Researcher: The target is a DUF4258 domain-containing protein.

Target sequence: MKIVSFTKHAERMLVERKLRKEVIEDIVAQPEWTETGEGDIWYAFKRLEKRILRVVVKGNNPSTVITVYFDRRLR

Starting antibody Fv, with VH and VL each numbered sequentially: VH: QVQLQQSGAELVRPGTSVKVSCKASGYNFTKYEMQWIKQRPGQGLEWIGVIDPKYDGTDYNANFKGKATLTADKSSSIVYMQLSSLTSDDSAVYFCARARMFQEGPPDYWGQGTTLTVSS VL: DVVMTQTPLSLPVSLGDQASISCSSSQSLINYDEKNRLHWYLQKPGQSPKLLIYKASNRASGVPDRFSGSGSGTYFTLKISRVEAEDLGVYFCSQSVNDRFTFGGGTKLEIK

Co-folded model of the target and the binder:
């Protein structure tokens, strides 16, 4: 079982984007692809309809979701 | 060694187009985005836009939509900027600069600049 | 768009002086990771800009410790503790929120 938590900022973004925690947890567990970030940051990507959702994650099991957003350039 | 080598100076007439190149070497081309920045003589820096070569994504300053077009050739590690419908306001030095994708970090290495002169 | 305002426009100094340059932004530059997307560059005549400070307070590789950056949110300062001749040129602040960049108008550091 993967341990996924959310920052206060991430929780606000989920409300704003009308996304459920369970959807984000699934994306973190099985992303369509990933990219590395700075330090222990990484990104999980998933296509949702016509846009690509980027999930910003710190650490790996346990993982902390820092934010989510639809990418401006990737389609 | 990281190197961004830009094409040479251009002297062109109003109403024409020009294509400036930026060849990258010494790093993993697809891990970095390429920014383009304009500097008029004796003036500040103005962001033109960005291209993400891995995903072919672009984003532009509204002032340069329709003016600048960014493309990339991943096989040769070259980024191009085409400027159209040139006027004297386009006379400037143009820089390419790389930044690490997804980190919202600064351009960390800049090309030498390409001087464009638009003269009637 | 995020507007960057830089003061002063020109800063005459004597060698060995302390120098202070300010930069303000029309919006907070703090992002989701609680880091400020504010950076400082030095451009010497005939050269490309060189990164000095990134994310408000981190010195880039090879930058002497007489350069320091501070501030948060919408107001930032670059300080040079003892100005040397190699420090002369034009300083720019910039922001990189959402990978869109804007730059301050520049501050020319020059000898009195």
């Amino acid at each position: 079982m993967k341990i996924v938590s959310f920052t206060k900022h991430a929780e606000r973004m989920l409300v704003e984007r009308k996304l459920r925690k369970e959807v984000i947890e699934d994306i973190v567990a099985q992303p369509e692809w990933t990219e590395t970030g700075e330090g222990d940051i990484w990104y999980a990507f998933k296509r949702l309809e016509k846009r690509i959702l980027r999930v910003v994650v710190k650490g790996n099991n346990p993982s902390t979701v820092i934010t989510v957003y639809f990418d401006r350039r990737l389609r | 060694q990281v190197q961004l080598q830009q094409s040479g100076a251009e002297l062109v007439r109003p109403g024409t187009s020009v294509k400036v190149s930026c060849k990258a070497s010494g790093y993993n081309f697809t891990k970095y985005e390429m920014q383009w920045i304009k500097q008029r003589p004796g003036q500040g820096l103005e962001w033109i836009g960005v291209i993400d070569p891995k995903y072919d994504g672009t984003d532009y300053n509204a002032n340069f939509k329709g003016k600048a077009t960014l493309t990339a050739d991943k096989s040769s590690s070259i980024v191009y900027m085409q400027l159209s419908s040139l006027t004297s306001d386009d006379s400037a030095v143009y820089f390419c600069a790389r930044a690490r994708m997804f980190q919202e970090g600064p351009p960390d290495y800049w090309g030498q600049g390409t001087t464009l002169t638009v003269s009637s | 768009d995020v507007v960057m305002t830089q003061t002063p426009l020109s800063l005459p100094v004597s060698l060995g002086d302390q120098a202070s340059i300010s930069c303000s932004s029309s919006q907070s530059l703090i992002n989701y990771d609680e880091k400020n997307r504010l950076h400082w560059y030095l451009q010497k005549p005939g050269q490309s800009p060189k990164l000095l400070i990134y994310k408000a307070s981190n010195r880039a590789s090879g930058v002497p410790d007489r350069f320091s950056g501070s501030g948060s949110g919408t107001y930032f300062t670059l300080k040079i503790s003892r100005v040397e001749a190699e420090d002369l040129g034009v300083y720019f602040c910039s922001q990189s929120v959402n990978d869109r960049f804007t730059f301050g108008g520049g501050t020319k550091l020059e000898i009195k």

Modeller: All structures and binding effects discussed here are computed predictions, not measurements.

Researcher: What does VH phenylalanine 102 to tryptophan, in CDR-H3, do?

Modeller: The modelled interface deteriorates. In the parent, the best design so far, VH Phe102 nestles against target Glu35, Tyr43, Phe45 and Arg54, with a backbone hydrogen bond to Tyr43. Tryptophan may be too bulky, but the variant has no reliable pose to show this.

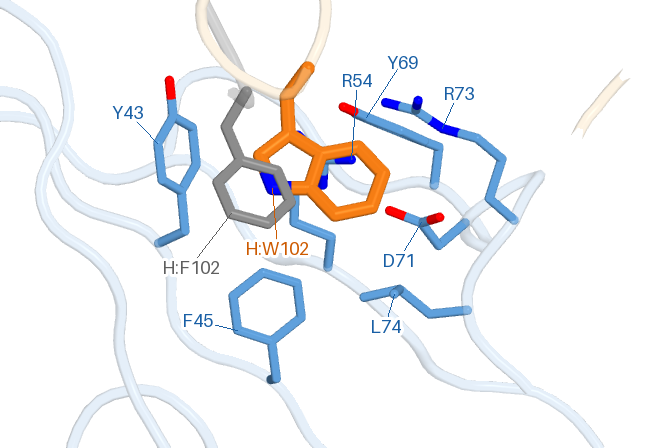
VH phenylalanine 102 to tryptophan is overlaid on the parent's pose, with the old side chain gray, the new orange, and target residues including Tyr43, Phe45 and Arg54 blue. Dashes in these pictures mark polar contacts in a single prediction; only those that persist from model to model count as bonds in the text.

Researcher: And VH aspartate 52 to glutamate in CDR-H2, with VL tyrosine 32 to serine in CDR-L1?

Modeller: A large predicted loss. VH Asp52 only grazes target Arg73 and Leu74, whereas VL Tyr32 covers target Val56, Ile66 and Thr67. Serine probably leaves that patch exposed, though the new pose is uncertain and either replacement could be responsible.

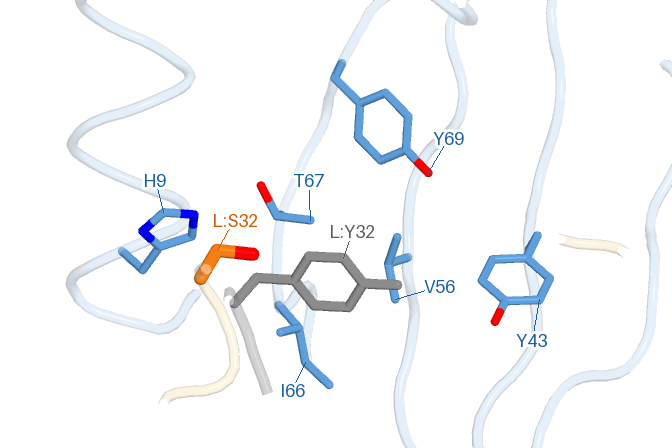
VL tyrosine 32 to serine is overlaid on the parent's pose beside target Val56, Ile66 and Thr67.

Researcher: What about VH phenylalanine 102 to isoleucine?

Modeller: This variant is expected to be a much weaker binder. Its contacts are unclear, but a branched hydrophobic side chain may fit target Tyr43 and Phe45 less well than a flat ring.

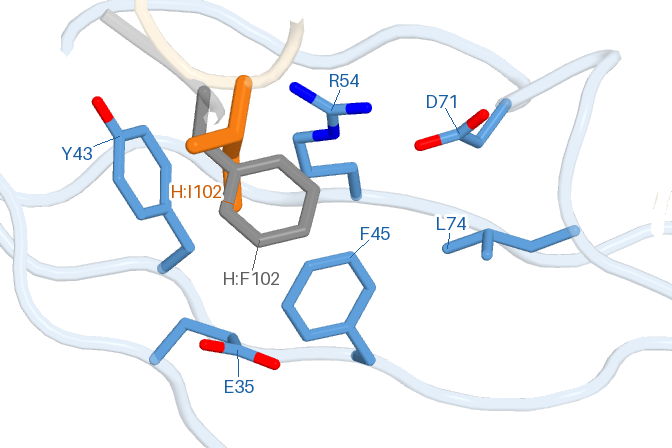
VH phenylalanine 102 to isoleucine appears with target Glu35, Tyr43, Phe45 and Arg54.

Researcher: And VH phenylalanine 102 to tyrosine?

Modeller: That gives a predicted loss. The ring remains, so perhaps the added hydroxyl is crowded or costly to bury. No dependable pose settles the question.

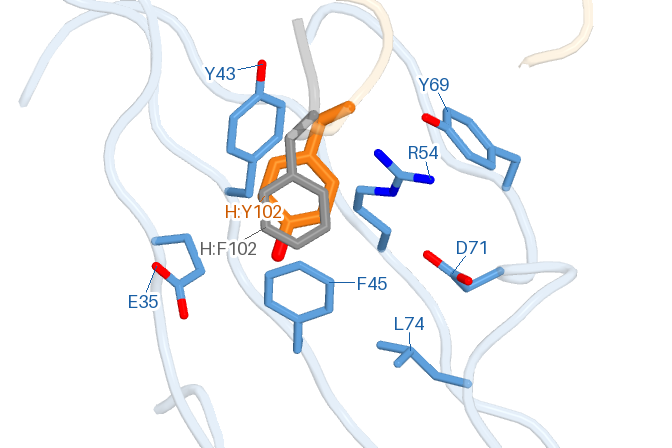
VH phenylalanine 102 to tyrosine is shown among target Tyr43, Phe45, Arg54 and Asp71.

Researcher: How about VH valine 50 to histidine in CDR-H2, plus VL tyrosine 32 to histidine?

Modeller: The modelled interface deteriorates sharply. In the parent, VH Val50 rests against target Arg73, and VL Tyr32 against the patch around target Ile66. Polar histidine may suit either spot poorly, but the variant cannot be placed reliably and the effects are inseparable.

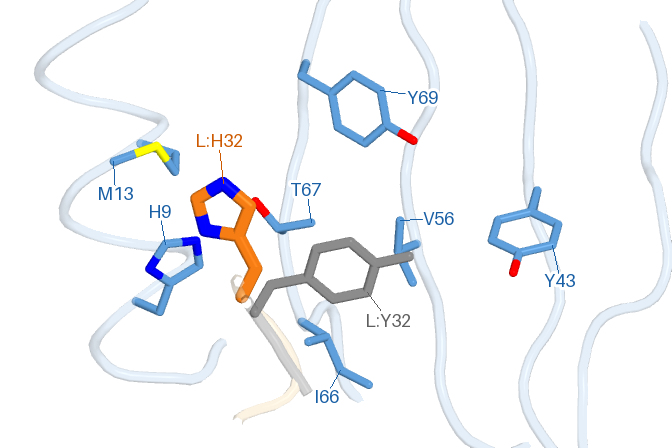
VL tyrosine 32 to histidine is overlaid on the parent's pose near target Val56, Ile66 and Thr67.

Researcher: What follows from VH glutamate 33 to isoleucine in CDR-H1, with VH threonine 58 to serine in CDR-H2?

Modeller: A much weaker binder is expected. VH Glu33 forms a salt bridge with target Arg73, which VH Thr58 merely brushes. Isoleucine cannot pair with that charge, a plausible cause, although both positions change and the pose is unresolved.

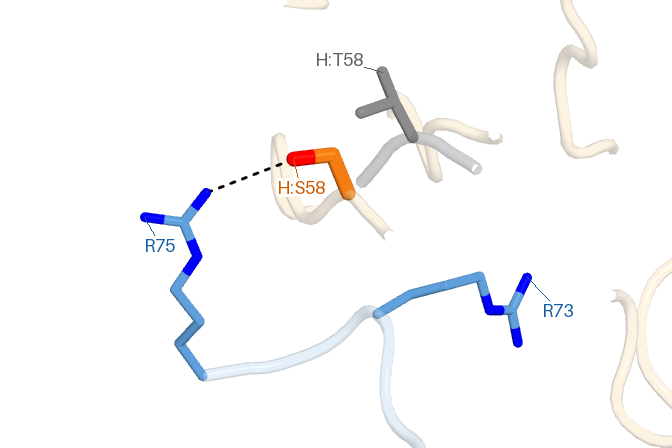
VH threonine 58 to serine appears with target Arg73 and Arg75.

Researcher: And VH aspartate 52 to leucine, with VH methionine 101 to glutamine in CDR-H3?

Modeller: The modelled interface improves greatly, and this variant becomes the parent. VH Leu52 lies against target Arg73, which aspartate hardly reached, while VH Val50 loses that contact. VH Gln101 grazes target Glu35, where methionine had no steady partner. VH Phe102 adds a backbone hydrogen bond to target Arg54, and VH Asp59 meets target Arg72. Leucine may suit arginine's hydrocarbon stem, but this pair alone cannot assign credit.

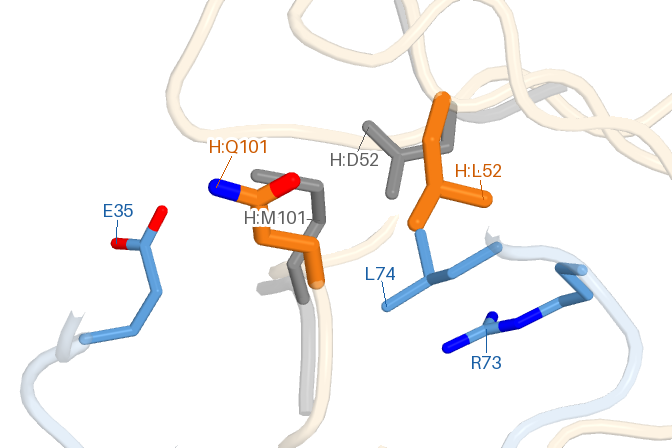
VH aspartate 52 to leucine and methionine 101 to glutamine are shown with target Glu35, Arg73 and Leu74.

Researcher: What does VH leucine 52 to phenylalanine do?

Modeller: It brings a large predicted loss. The ring gives up leucine's packing against target Arg73 and only skims target Leu74. VH Phe102 loses its backbone hydrogen bonds, and VH Glu104 bonds to target Tyr43 but nears the like-charged target Glu38. The extra bulk seems to disturb CDR-H3.

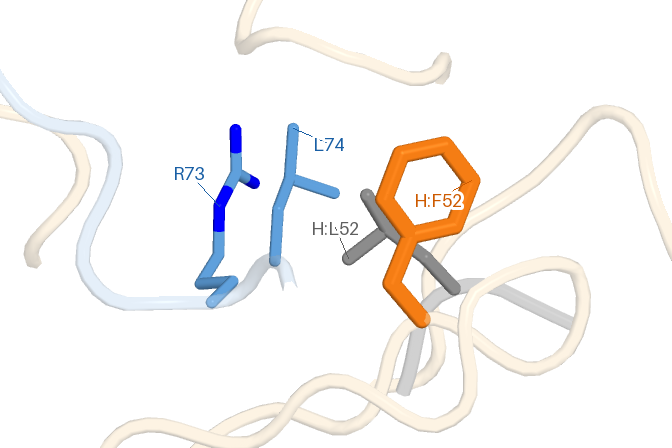
VH leucine 52 to phenylalanine appears beside target Arg73 and Leu74.

Researcher: How about VH tyrosine 55 to glutamine in CDR-H2, with VH phenylalanine 102 to valine?

Modeller: The variant is expected to bind far more weakly. VH Gln55 still touches target Leu74 but lacks tyrosine's hydrogen bonds to target Trp33 and Glu35. VH Val102 keeps most of the ring's neighbours, yet loses target Leu74 and the backbone bond to target Tyr43. The salt bridge from VH Lys54 to target Glu35 also goes. Either smaller side chain could contribute.

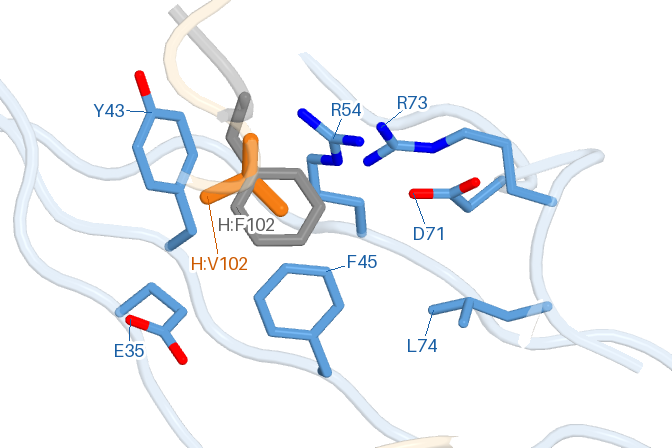
VH phenylalanine 102 to valine is shown with target Glu35, Tyr43, Phe45 and Arg54.

Researcher: And VH glutamate 33 to tyrosine, with VH phenylalanine 102 to glycine?

Modeller: The modelled interface deteriorates severely, and the pose shifts. VH Tyr33 trades the salt bridge to target Arg73 for a hydrogen bond to target Asp71 and contact with target Arg72. VH Gly102 retains only a backbone bond to target Arg54. Removing both a charge pair and a ring probably unseats the binder.

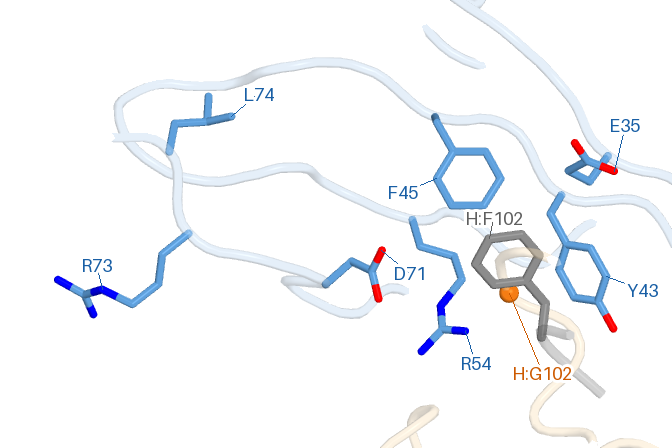
VH phenylalanine 102 to glycine appears among target Tyr43, Phe45, Arg54 and Leu74.

Researcher: What about VH glutamine 103 to glutamate in CDR-H3, with VL aspartate 99 to glutamate in CDR-L3?

Modeller: A predicted gain, so both carry forward. VH Gln103 touched target Gly37; glutamate instead hydrogen-bonds to target Tyr43 and the backbone of target Glu38, despite the latter's matching charge. VL Glu99 keeps aspartate's salt bridges to target Arg54 and Arg73 without sitting close to target Asp71. Together, these changes may outweigh a lost salt bridge between VL Lys55 and target Glu38.

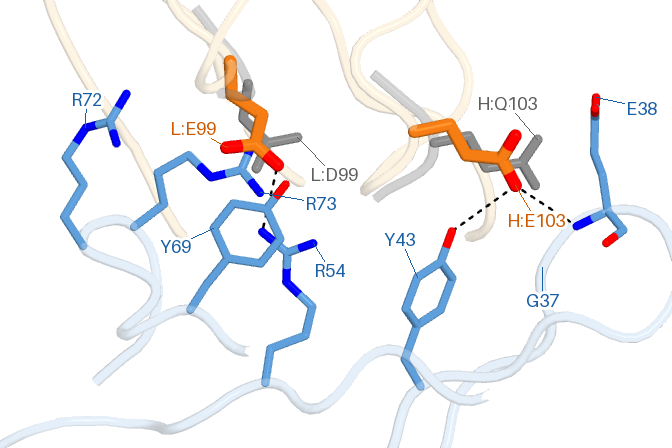
VH glutamine 103 to glutamate and VL aspartate 99 to glutamate are shown with target Glu38, Tyr43, Arg54 and Arg73.

Researcher: What happens with VH leucine 52 to aspartate?

Modeller: The predicted loss is large. Packing against target Arg73 dwindles to a glancing touch. This reversal isolates leucine's contribution and suggests that a nonpolar fit matters more here than opposite charge.

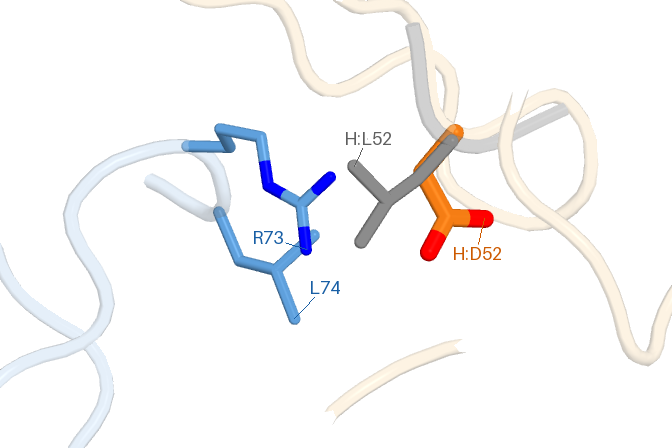
VH leucine 52 to aspartate appears beside target Arg73 and Leu74.

Researcher: And VH glutamate 104 to glycine, in CDR-H3?

Modeller: Predicted binding is essentially unchanged, and the parent stays. Glutamate only brushes target Tyr69, and glycine has no steady contact. Gains and losses elsewhere may cancel: VL Lys55 regains its bridge to target Glu38, while VL Glu99 loses packing against target Arg73.

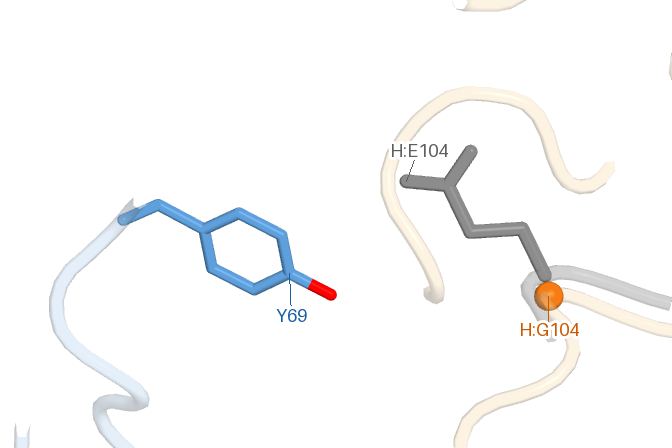
VH glutamate 104 to glycine is shown with target Tyr69.

Researcher: What does VL glutamate 99 to tyrosine do?

Modeller: This variant is expected to be a stronger binder and becomes the parent. Tyrosine keeps the packing against target Arg73 but surrenders the salt bridges to target Arg54 and Arg73. VH Asp59 and VL Asn98 also lose contacts with target Arg72. These changes do not explain the gain; possibly a ring costs less to bury than a carboxylate.

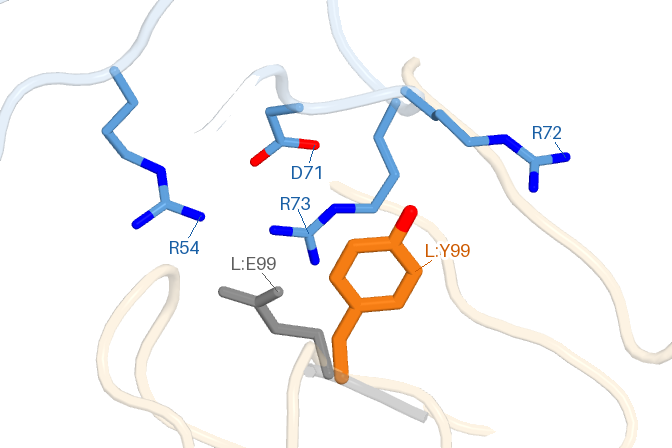
VL glutamate 99 to tyrosine appears with target Arg54, Asp71, Arg72 and Arg73.

Researcher: And VH aspartate 56 to isoleucine in CDR-H2, with VH arginine 100 to threonine in CDR-H3?

Modeller: The modelled interface deteriorates greatly. The old residues lightly touch target Arg75 and Thr36, respectively, and neither replacement holds a steady contact. Hydrogen bonds from VH Glu103 to target Glu38 and from VH Glu104 to target Tyr69 disappear, but others form, so the size of the loss is unexplained.

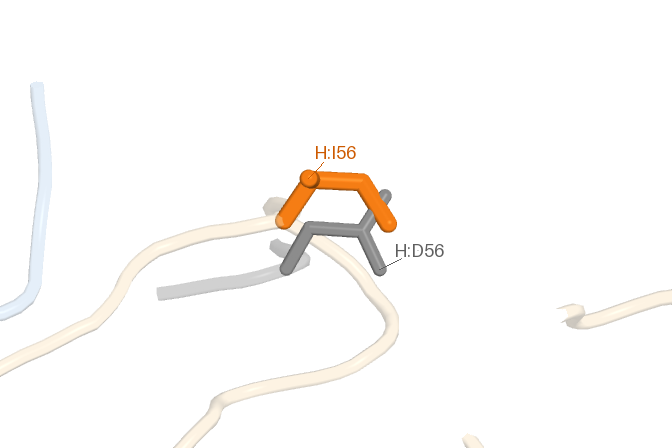
VH aspartate 56 to isoleucine is shown with no target residue near enough to draw.

Researcher: Which design is best overall?

Modeller: The one carrying VH Leu52, Gln101 and Glu103 with VL Tyr99, expected to be a much stronger binder than the starting Fv.

Its sequence: VH: QVQLQQSGAELVRPGTSVKVSCKASGYNFTKYEMQWIKQRPGQGLEWIGVILPKYDGTDYNANFKGKATLTADKSSSIVYMQLSSLTSDDSAVYFCARARQFEEGPPDYWGQGTTLTVSS VL: DVVMTQTPLSLPVSLGDQASISCSSSQSLINYDEKNRLHWYLQKPGQSPKLLIYKASNRASGVPDRFSGSGSGTYFTLKISRVEAEDLGVYFCSQSVNYRFTFGGGTKLEIK

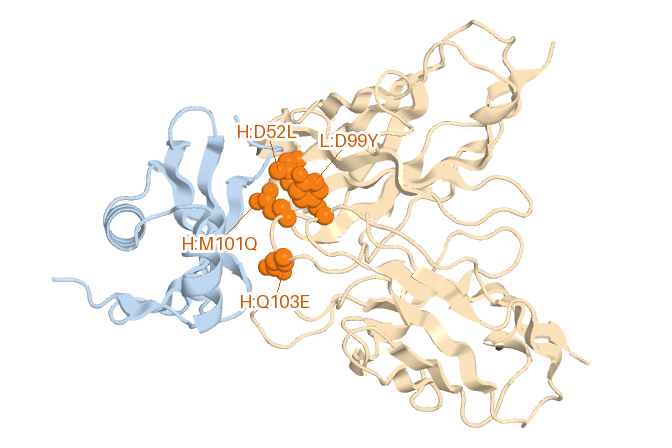
The final complex shows the target in pale blue and the binder in pale orange, with side chains that differ from the start as orange spheres.

Researcher: What does this target want from a binder?

Modeller: The predictions favor surrounding target Arg73 with a salt bridge from VH Glu33 and packing from VH Val50, VH Leu52 and VL Tyr99. Against target Tyr43 and Phe45, they favor the plain ring of VH Phe102. VH Lys31, Lys54 and Tyr55 supply charge and hydrogen bonding to target Glu35, VH Glu103 bonds to the backbone of target Glu38, and the VL Tyr32 ring covers target His9, Ile66 and Thr67.

Single replacements support VH Leu52, VH Phe102 and VL Tyr99; the other preferences rest on paired replacements or contacts alone. The predictions argue against aspartate or phenylalanine at VH 52, against tryptophan, tyrosine or isoleucine at VH 102 and, more tentatively, against removing the VH Glu33 charge or shrinking VH Tyr55 and VL Tyr32.